The target is the recombination-associated protein RdgC from Pseudomonadota.

Target sequence: MWFKNTRAFRLSTPFALSPEALGEKLEQRAFEPCAKSQALSIGWVAPLGDGSEALAHGAGGRLLIKLKREEKLLPSTVVREQLEEKVAVIESAQARKVYRKERLTLKDEIVQDCLPRAFSRSSAVYAYIDTRTNWVFVDAASAARAEELLNLLRECIGTFPVILPQVNNAPSATMTGWLAHHNLPDDFALGEECELRELGEEGGVVRCRGVDLLSEEVETHLNAGKQVARLALFWDERVKLVLAEDLCLRRLKFSEELMKENEEIPEADNAARLDADFALMSDAVSELQDRVIAIFGGEAE

Starting minibinder sequence: SAEQREIDWMMAQIQVLYQALYKFDDSEDPEEAEDLREILALFARFLEWVFEGRGSIEEKRELFEEIARRVREFVRKNQ

Modelled complex:
Amino acid sequence: MWFKNTRAFRLSTPFALSPEALGEKLEQRAFEPCAKSQALSIGWVAPLGDGSEALAHGAGGRLLIKLKREEKLLPSTVVREQLEEKVAVIESAQARKVYRKERLTLKDEIVQDCLPRAFSRSSAVYAYIDTRTNWVFVDAASAARAEELLNLLRECIGTFPVILPQVNNAPSATMTGWLAHHNLPDDFALGEECELRELGEEGGVVRCRGVDLLSEEVETHLNAGKQVARLALFWDERVKLVLAEDLCLRRLKFSEELMKENEEIPEADNAARLDADFALMSDAVSELQDRVIAIFGGEAE
Amino acid sequence: SAEQREIDWMMAQIQVLYQALYKFDDSEDPEEAEDLREILALFARFLEWVFEGRGSIEEKRELFEEIARRVREFVRKNQ
């Protein structure tokens, strides 16, 4: 697999569980499909898919896990309208009021009848724990999805103390300086996308796509006091990303040269292919994270 | 009936589109999130019409075609 985003967390104590021990604890919340009355289910699945039953995979001092989410779309208006119709029929036919407890029972019956016919979708989020560096990486674009994974993990293993990384130099100010002074570190190349924001107020936001980021148009916004909140970069000719001021690495794209290194593994051996891809991906992501911390002056105490 | 078979076919197509959009669900881009919310509201409206027997078969086709158009445009814009 190849992560699309990374949200990195610093683990404040060494992680002590083996892959086998972690997998055993994750079984407490192994994924189960939605029940008939359930519109949402989350749980752990095997990160290497059908080629493995283990809920945690260990490789190179890294522990890979995968959270599955199933959700159904049932409009609240459908439930409300059917409930009011049922209540009206009962109140008319029986010459009585339907009170709150009975309304809740009727609502539950309506939901249970409708959910099997509702639209359904599944998604998954990968994460890995790098036990050598105490980094935790979650493949999630939003903080909410990352926290969902971390909370379910804590439910299974009791404690998982993580903090957001802090750096010595402010990311927004540093990225602004790269555009203003043309001094981007030499292992990075500029992409064609950025997001600029006004300081101190809920003022204007400017999003540039498909433009020269060193152009006079962008410079005018910087001279007006806007700062870089997100910046498209190409790192070391290996990884394209959008670097956010909160240190989220967004829209990762690994070079075809890097991804081709595993071409000789048969597609029929899916678990071996996923494991080999994980090794390449996690090496690149872990190295990139260390480099991102360094270009912002190192991790603050 | 032929009408019910057509409704079932449209439901199956929308189900495929609903699954395909999950990868945009986690966006923190406000414009992308608003566009997705509008598309999901059309999905909800189609489901509501089917569950409540609302609208003619022609009206359901028109809504289905609008959904397909909006999803295609959204994917092209945000790929």

All structures and binding effects described here are computed rather than measured.

Q: What does D29→N do in a loop of the starting binder, our first template?

A: Predicted binding is reduced. Both side chains only graze target R207, but binder D26 loses its hydrogen bonds to the backbone of target A141 and S142. Removing a negative charge near arginine may unsettle the loop.

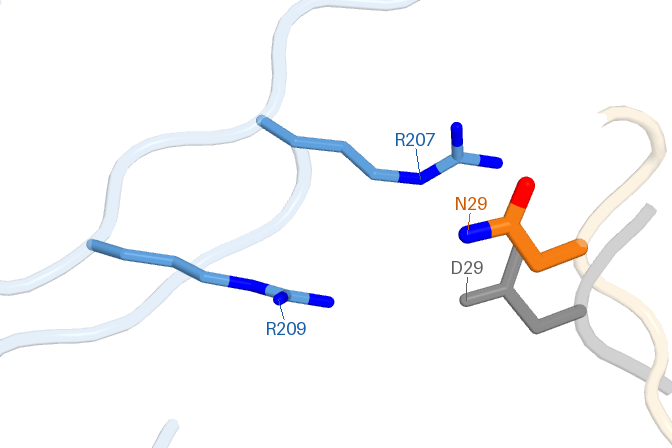
D29→N beside target R207 and R209, with the old side chain gray, the new one orange and target residues blue. Here and below, any dashes link polar atoms that lie close in one sampled model; the text goes by what most predictions agree on, which may be fewer bonds.

Q: How does a mutant with Q15→L and Y22→I, both in helix 1, fare?

A: Computed binding goes down sharply, and no reliable pose emerges. In the template, Q15 hydrogen-bonds to the backbone of target S120, and Y22 rests against target S123. Leucine's side chain cannot make that bond, a plausible cost, though either replacement could be responsible.

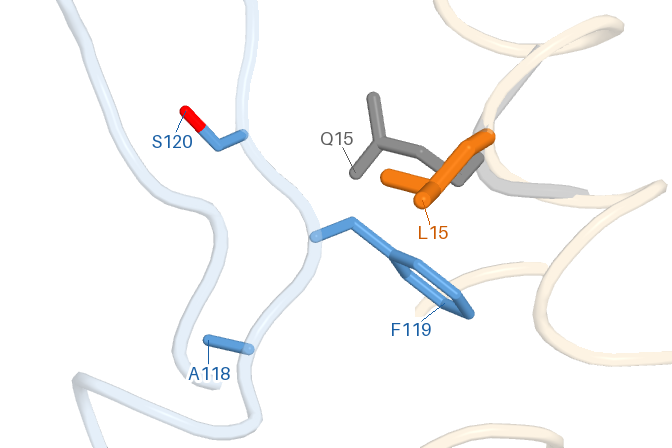
Q15→L overlaid on the template's pose, with target A118, F119 and S120.

Q: What follows from I14→E in helix 1?

A: The predicted effect is strongly negative. Binder I14 lies against target F119, whereas the mutant cannot be placed with confidence. A charged carboxylate is probably a poor neighbor for that nonpolar ring.

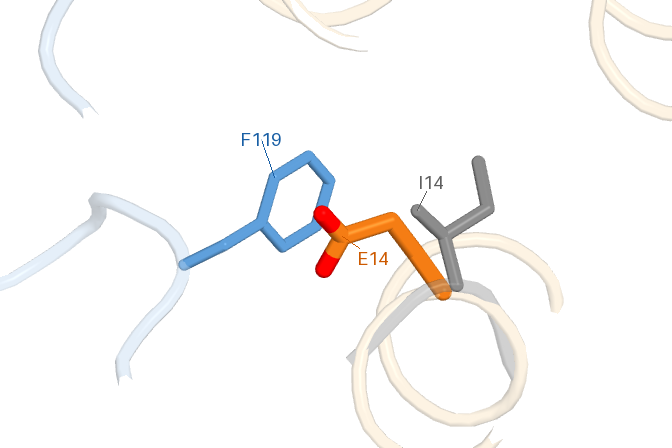
I14→E superimposed on the template's pose, next to target F119.

Q: What if the loop replacement D29→Q is paired with F51→W in helix 2?

A: Predicted binding is greatly reduced. Binder Q29 gains a hydrogen bond to target R207, and W51 keeps phenylalanine's contacts with target L74, V78, C114 and R117 while adding A118. Binder D26 loses a hydrogen bond to target S142, but the contacts do not explain so large a drop.

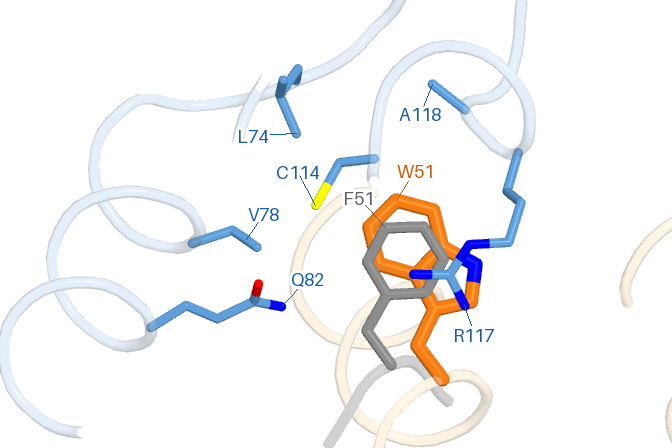
F51→W among target L74, V78, Q82, C114, R117 and A118.

Q: How do L21→K in helix 1 and L47→M in helix 2 act together?

A: They send computed binding far down, leaving the pose uncertain. Binder L21 skims target R121, so lysine may bring like charges together. Methionine also alters a side chain that lies against target P75, A118 and F119, and the two effects cannot be separated.

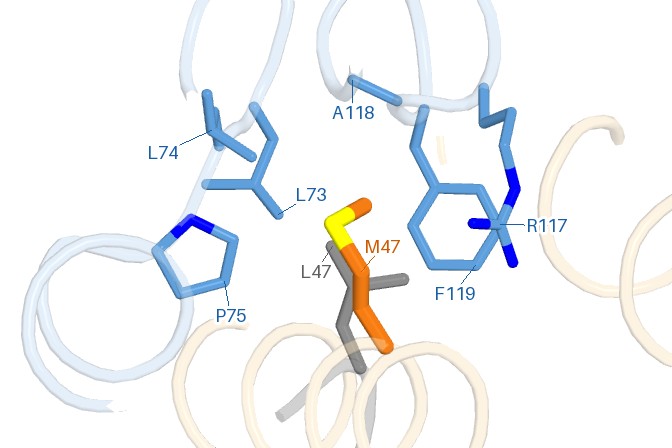
L47→M with target L73, L74, P75, R117, A118 and F119.

Q: What comes of I14→F in helix 1 with E28→Y in the loop?

A: The pair has a negative predicted effect. Binder position 14 still meets target F119. Tyrosine reaches target R230 and R207 but gives up glutamate's salt bridges to target R7 and R250, while binder D26 loses its hydrogen bonds to target A141 and S142. The bulky ring may be displacing the loop.

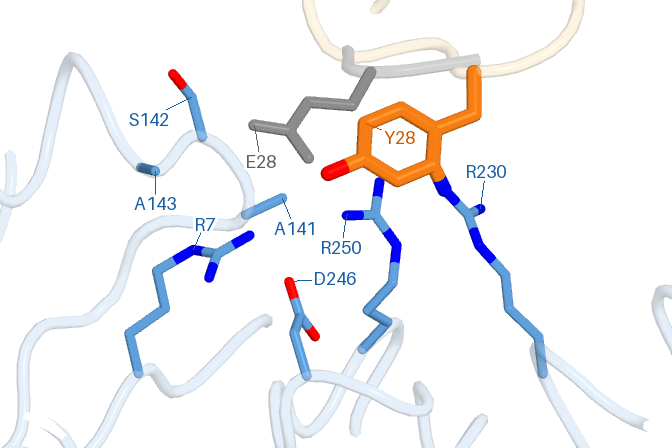
E28→Y near target R7, A141, S142, R230 and R250.

Q: What happens when Q15→I in helix 1 accompanies F51→W in helix 2?

A: Predicted binding falls steeply, with no dependable pose to inspect. Isoleucine cannot reproduce glutamine's hydrogen bond to target S120, and tryptophan may crowd the patch around target L74 and V78. Each suspicion fits an earlier mutant, but neither is tested alone.

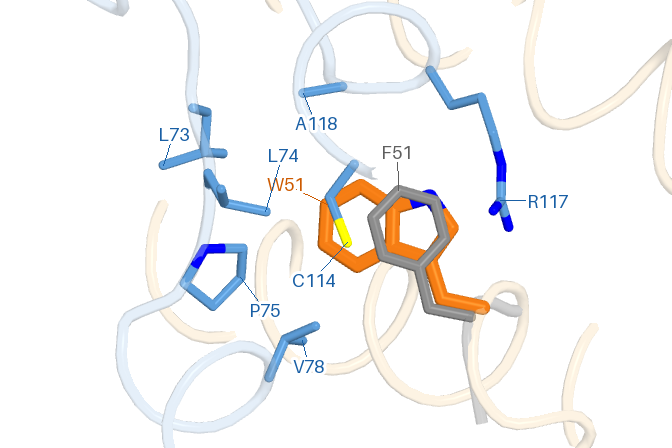
F51→W laid onto the template's pose, with target L74, V78, C114 and R117.

Q: What is the effect of L21→E in helix 1?

A: Computed binding goes down. Glutamate turns a marginal contact with target R121 into a salt bridge, yet binder D26 loses its packing against target S142 and R145, and binder E28 loses its hydrogen bond to target A143. The losses in the loop may outweigh the new charge pair.

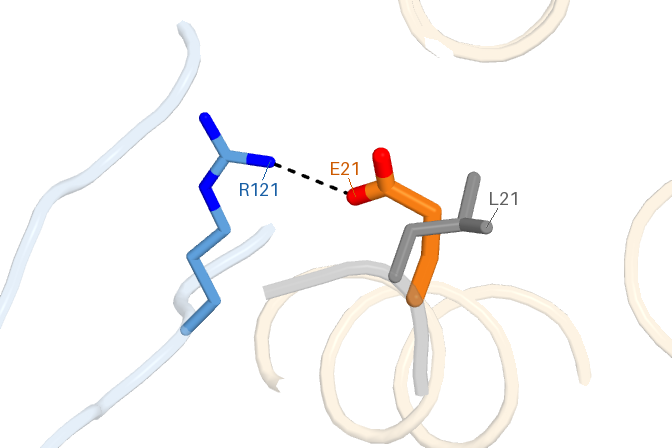
L21→E beside target R121.

Q: How does the binder respond to Y22→G in helix 1?

A: Predicted binding is improved, and this mutant becomes the template. Tyrosine leans on target S123, whereas glycine only brushes the target strand from R121 to S123. Binder Y18 gains a hydrogen bond to target R121, suggesting that removing the ring lets the helix settle more comfortably against the strand.

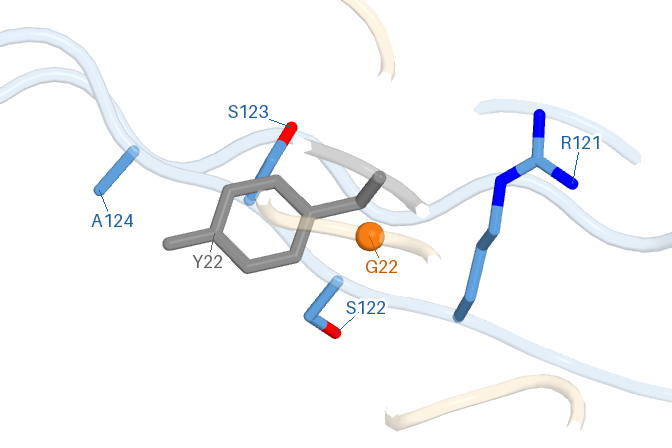
Y22→G facing target R121, S122, S123 and A124.

Q: What do D29→K in the loop and L47→F in helix 2 do to this template?

A: Their predicted effect is negative. In this template D29 forms a salt bridge with target R209, while lysine finds no lasting partner. Binder F47 keeps leucine's contacts with target P75, A118 and F119 and adds R117. Charge reversal beside an arginine is a likely cost, although the larger ring could contribute.

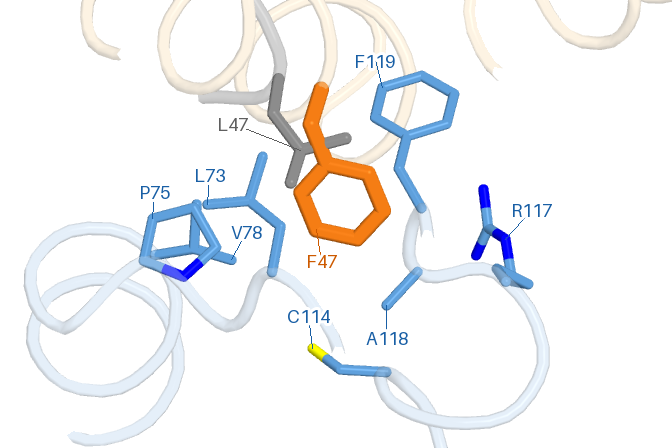
L47→F amid target L73, P75, R117, A118 and F119.

Q: What about E28→D in the loop with E52→L in helix 2?

A: Computed binding goes up, and both replacements join the template. The shorter acid keeps salt bridges to target R230 and R250 and trades R7 for R251. Leucine removes a negative charge close to target E81 and settles against that residue and target V78. Relief of repulsion and added nonpolar contact could explain the gain, but neither replacement is isolated.

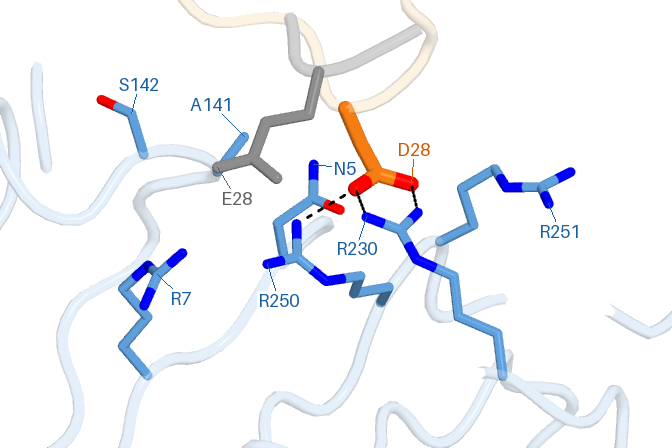
E28→D with target R7, S142, R230, R250 and R251.

Q: How does Y18→I in helix 1 fare alongside F46→R in helix 2?

A: Predicted binding is much reduced. Isoleucine still touches target L73, F119 and R121, but lacks tyrosine's contact with target S120 and its hydrogen bond to R121. Binder F46 grazes target F119, and arginine has no stable partner there. Losing a broad ring, adding charge near a nonpolar patch, or both may be to blame.

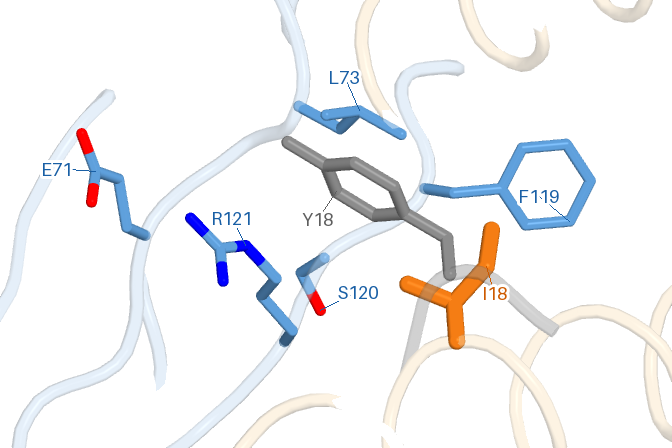
Y18→I against target E71, L73, F119, S120 and R121.

Q: What does L47→A in helix 2 do alone?

A: Predicted binding is essentially unchanged, so the template keeps leucine. Alanine retains contact with target P75 and F119 but not L73 or A118, while binder F46 replaces binder F43 against target F119. Leucine's full bulk appears dispensable.

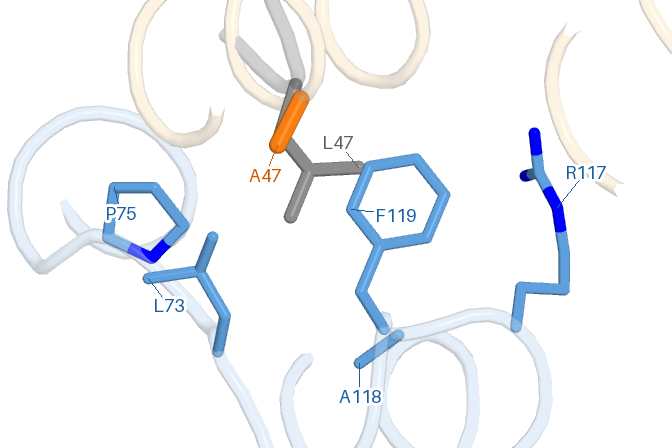
L47→A near target L73, P75, R117, A118 and F119.

Q: And if D28→A in the loop is combined with L47→G in helix 2?

A: The predicted effect is about neutral, and neither is kept. Alanine loses the salt bridges to target R230, R250 and R251, though it still touches the latter two and its backbone hydrogen-bonds to R230. Glycine hardly reaches target F119. New contacts, from binder P30 to target R207 and binder F51 to target A118, may compensate.

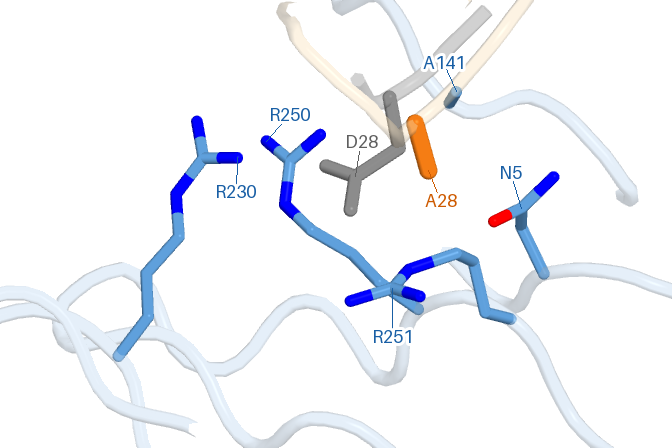
D28→A beside target N5, A141, R230, R250 and R251.

Q: What results from M11→V in helix 1 and E48→L in helix 2?

A: Computed binding drops a long way. Valine scarcely reaches target F119, which methionine lies against. Leucine keeps glutamate's contact with target V78 but exchanges P75 and T77 for E81. Binder F43 also loses target F119, so thinner coverage of the target's P75 and F119 may underlie the pair's result.

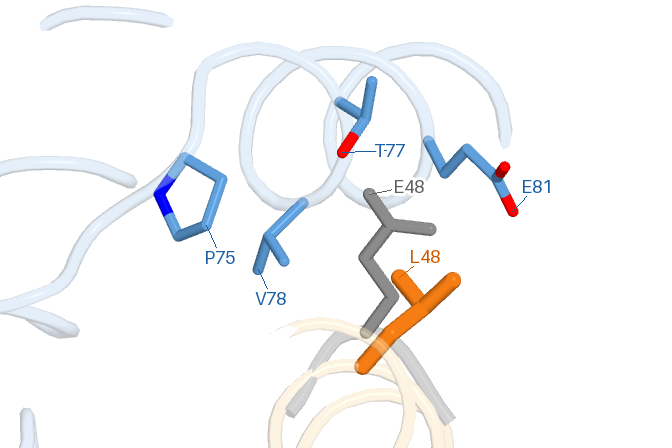
E48→L with target P75, T77, V78 and E81.

Q: How do Q19→T in helix 1 and F51→R in helix 2 change things?

A: The predicted effect is strongly negative, and the binder shifts position. Threonine loses glutamine's hydrogen bond to the backbone of target S122. Arginine abandons phenylalanine's contacts with target L74, V78 and C114, forming a salt bridge with target D113 but sitting near the like charge of target R117. Loss of this nonpolar anchor plausibly contributes.

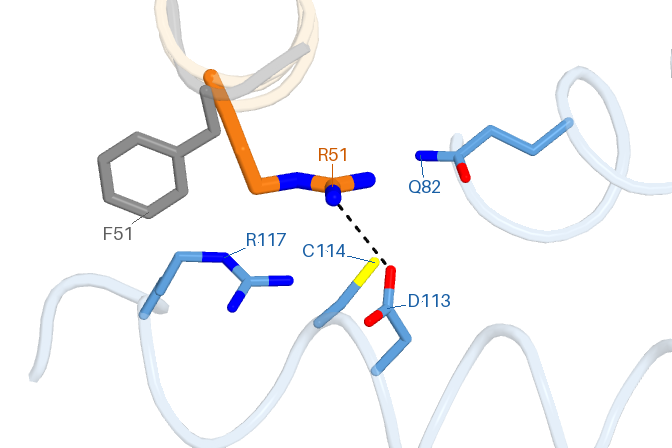
F51→R with the old binder laid onto the new pose, near target Q82, D113, C114 and R117.

Q: What happens with I14→G in helix 1 and L40→T in helix 2?

A: Predicted binding is improved, and both are carried forward. Glycine gives up most of isoleucine's contact with target F119, which binder F46 now meets. Where leucine simply rests on target R121, threonine hydrogen-bonds to it and touches target L73. Binder Y18 and Q19 lose their hydrogen bonds to target R121 and S122, respectively. Threonine's hydroxyl and methyl may suit this mixed surface, but the gain belongs to the pair.

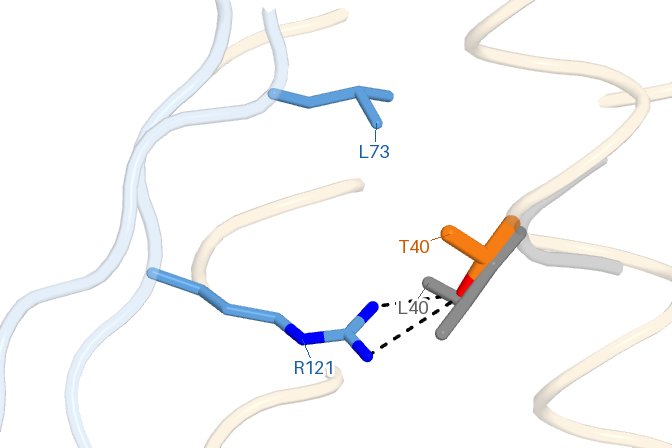
L40→T beside target L73 and R121.

The best design of the series carries I14→G, Y22→G, E28→D, L40→T and E52→L. Its predicted binding is far better than the starting binder's, and its interface is modelled with confidence.

Final sequence: SAEQREIDWMMAQGQVLYQALGKFDDSDDPEEAEDLREITALFARFLEWVFLGRGSIEEKRELFEEIARRVREFVRKNQ

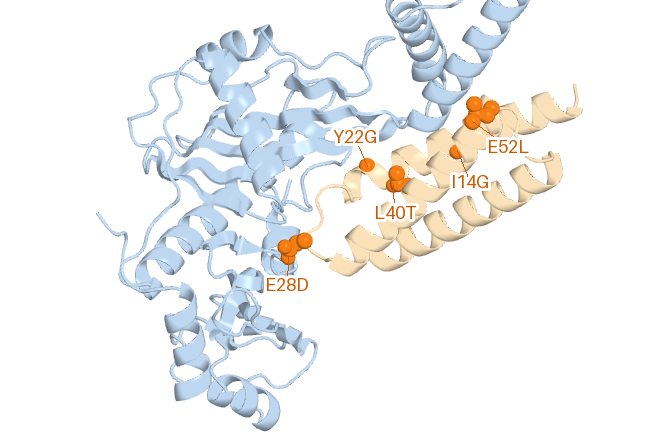
The whole final complex, with the target pale blue, the binder pale orange and side chains that differ from the start as orange spheres.

For this target, the predictions favor nonpolar coverage of two neighboring patches. Binder M11, Y18, F43, F46 and L47 gather around target F119, while binder F51 sits against target L74, V78, C114 and R117. Polar links surround these patches: binder Q15 hydrogen-bonds to target S120, binder D26 to target A141 and S142, and binder D25 and D28 pair with target arginines.

The predictions also favor glycine at binder position 22, leucine at 52 together with aspartate at 28, and threonine at 40 together with glycine at 14. Position 47 tolerates a small side chain, and the salt bridges at 28 appear dispensable. It seems best to avoid glutamate at binder position 14, a charge at 21, loss of the acid at 29, and replacement of M11, Q15, Y18, E48 or F51, although the evidence for that last group comes entirely from paired replacements.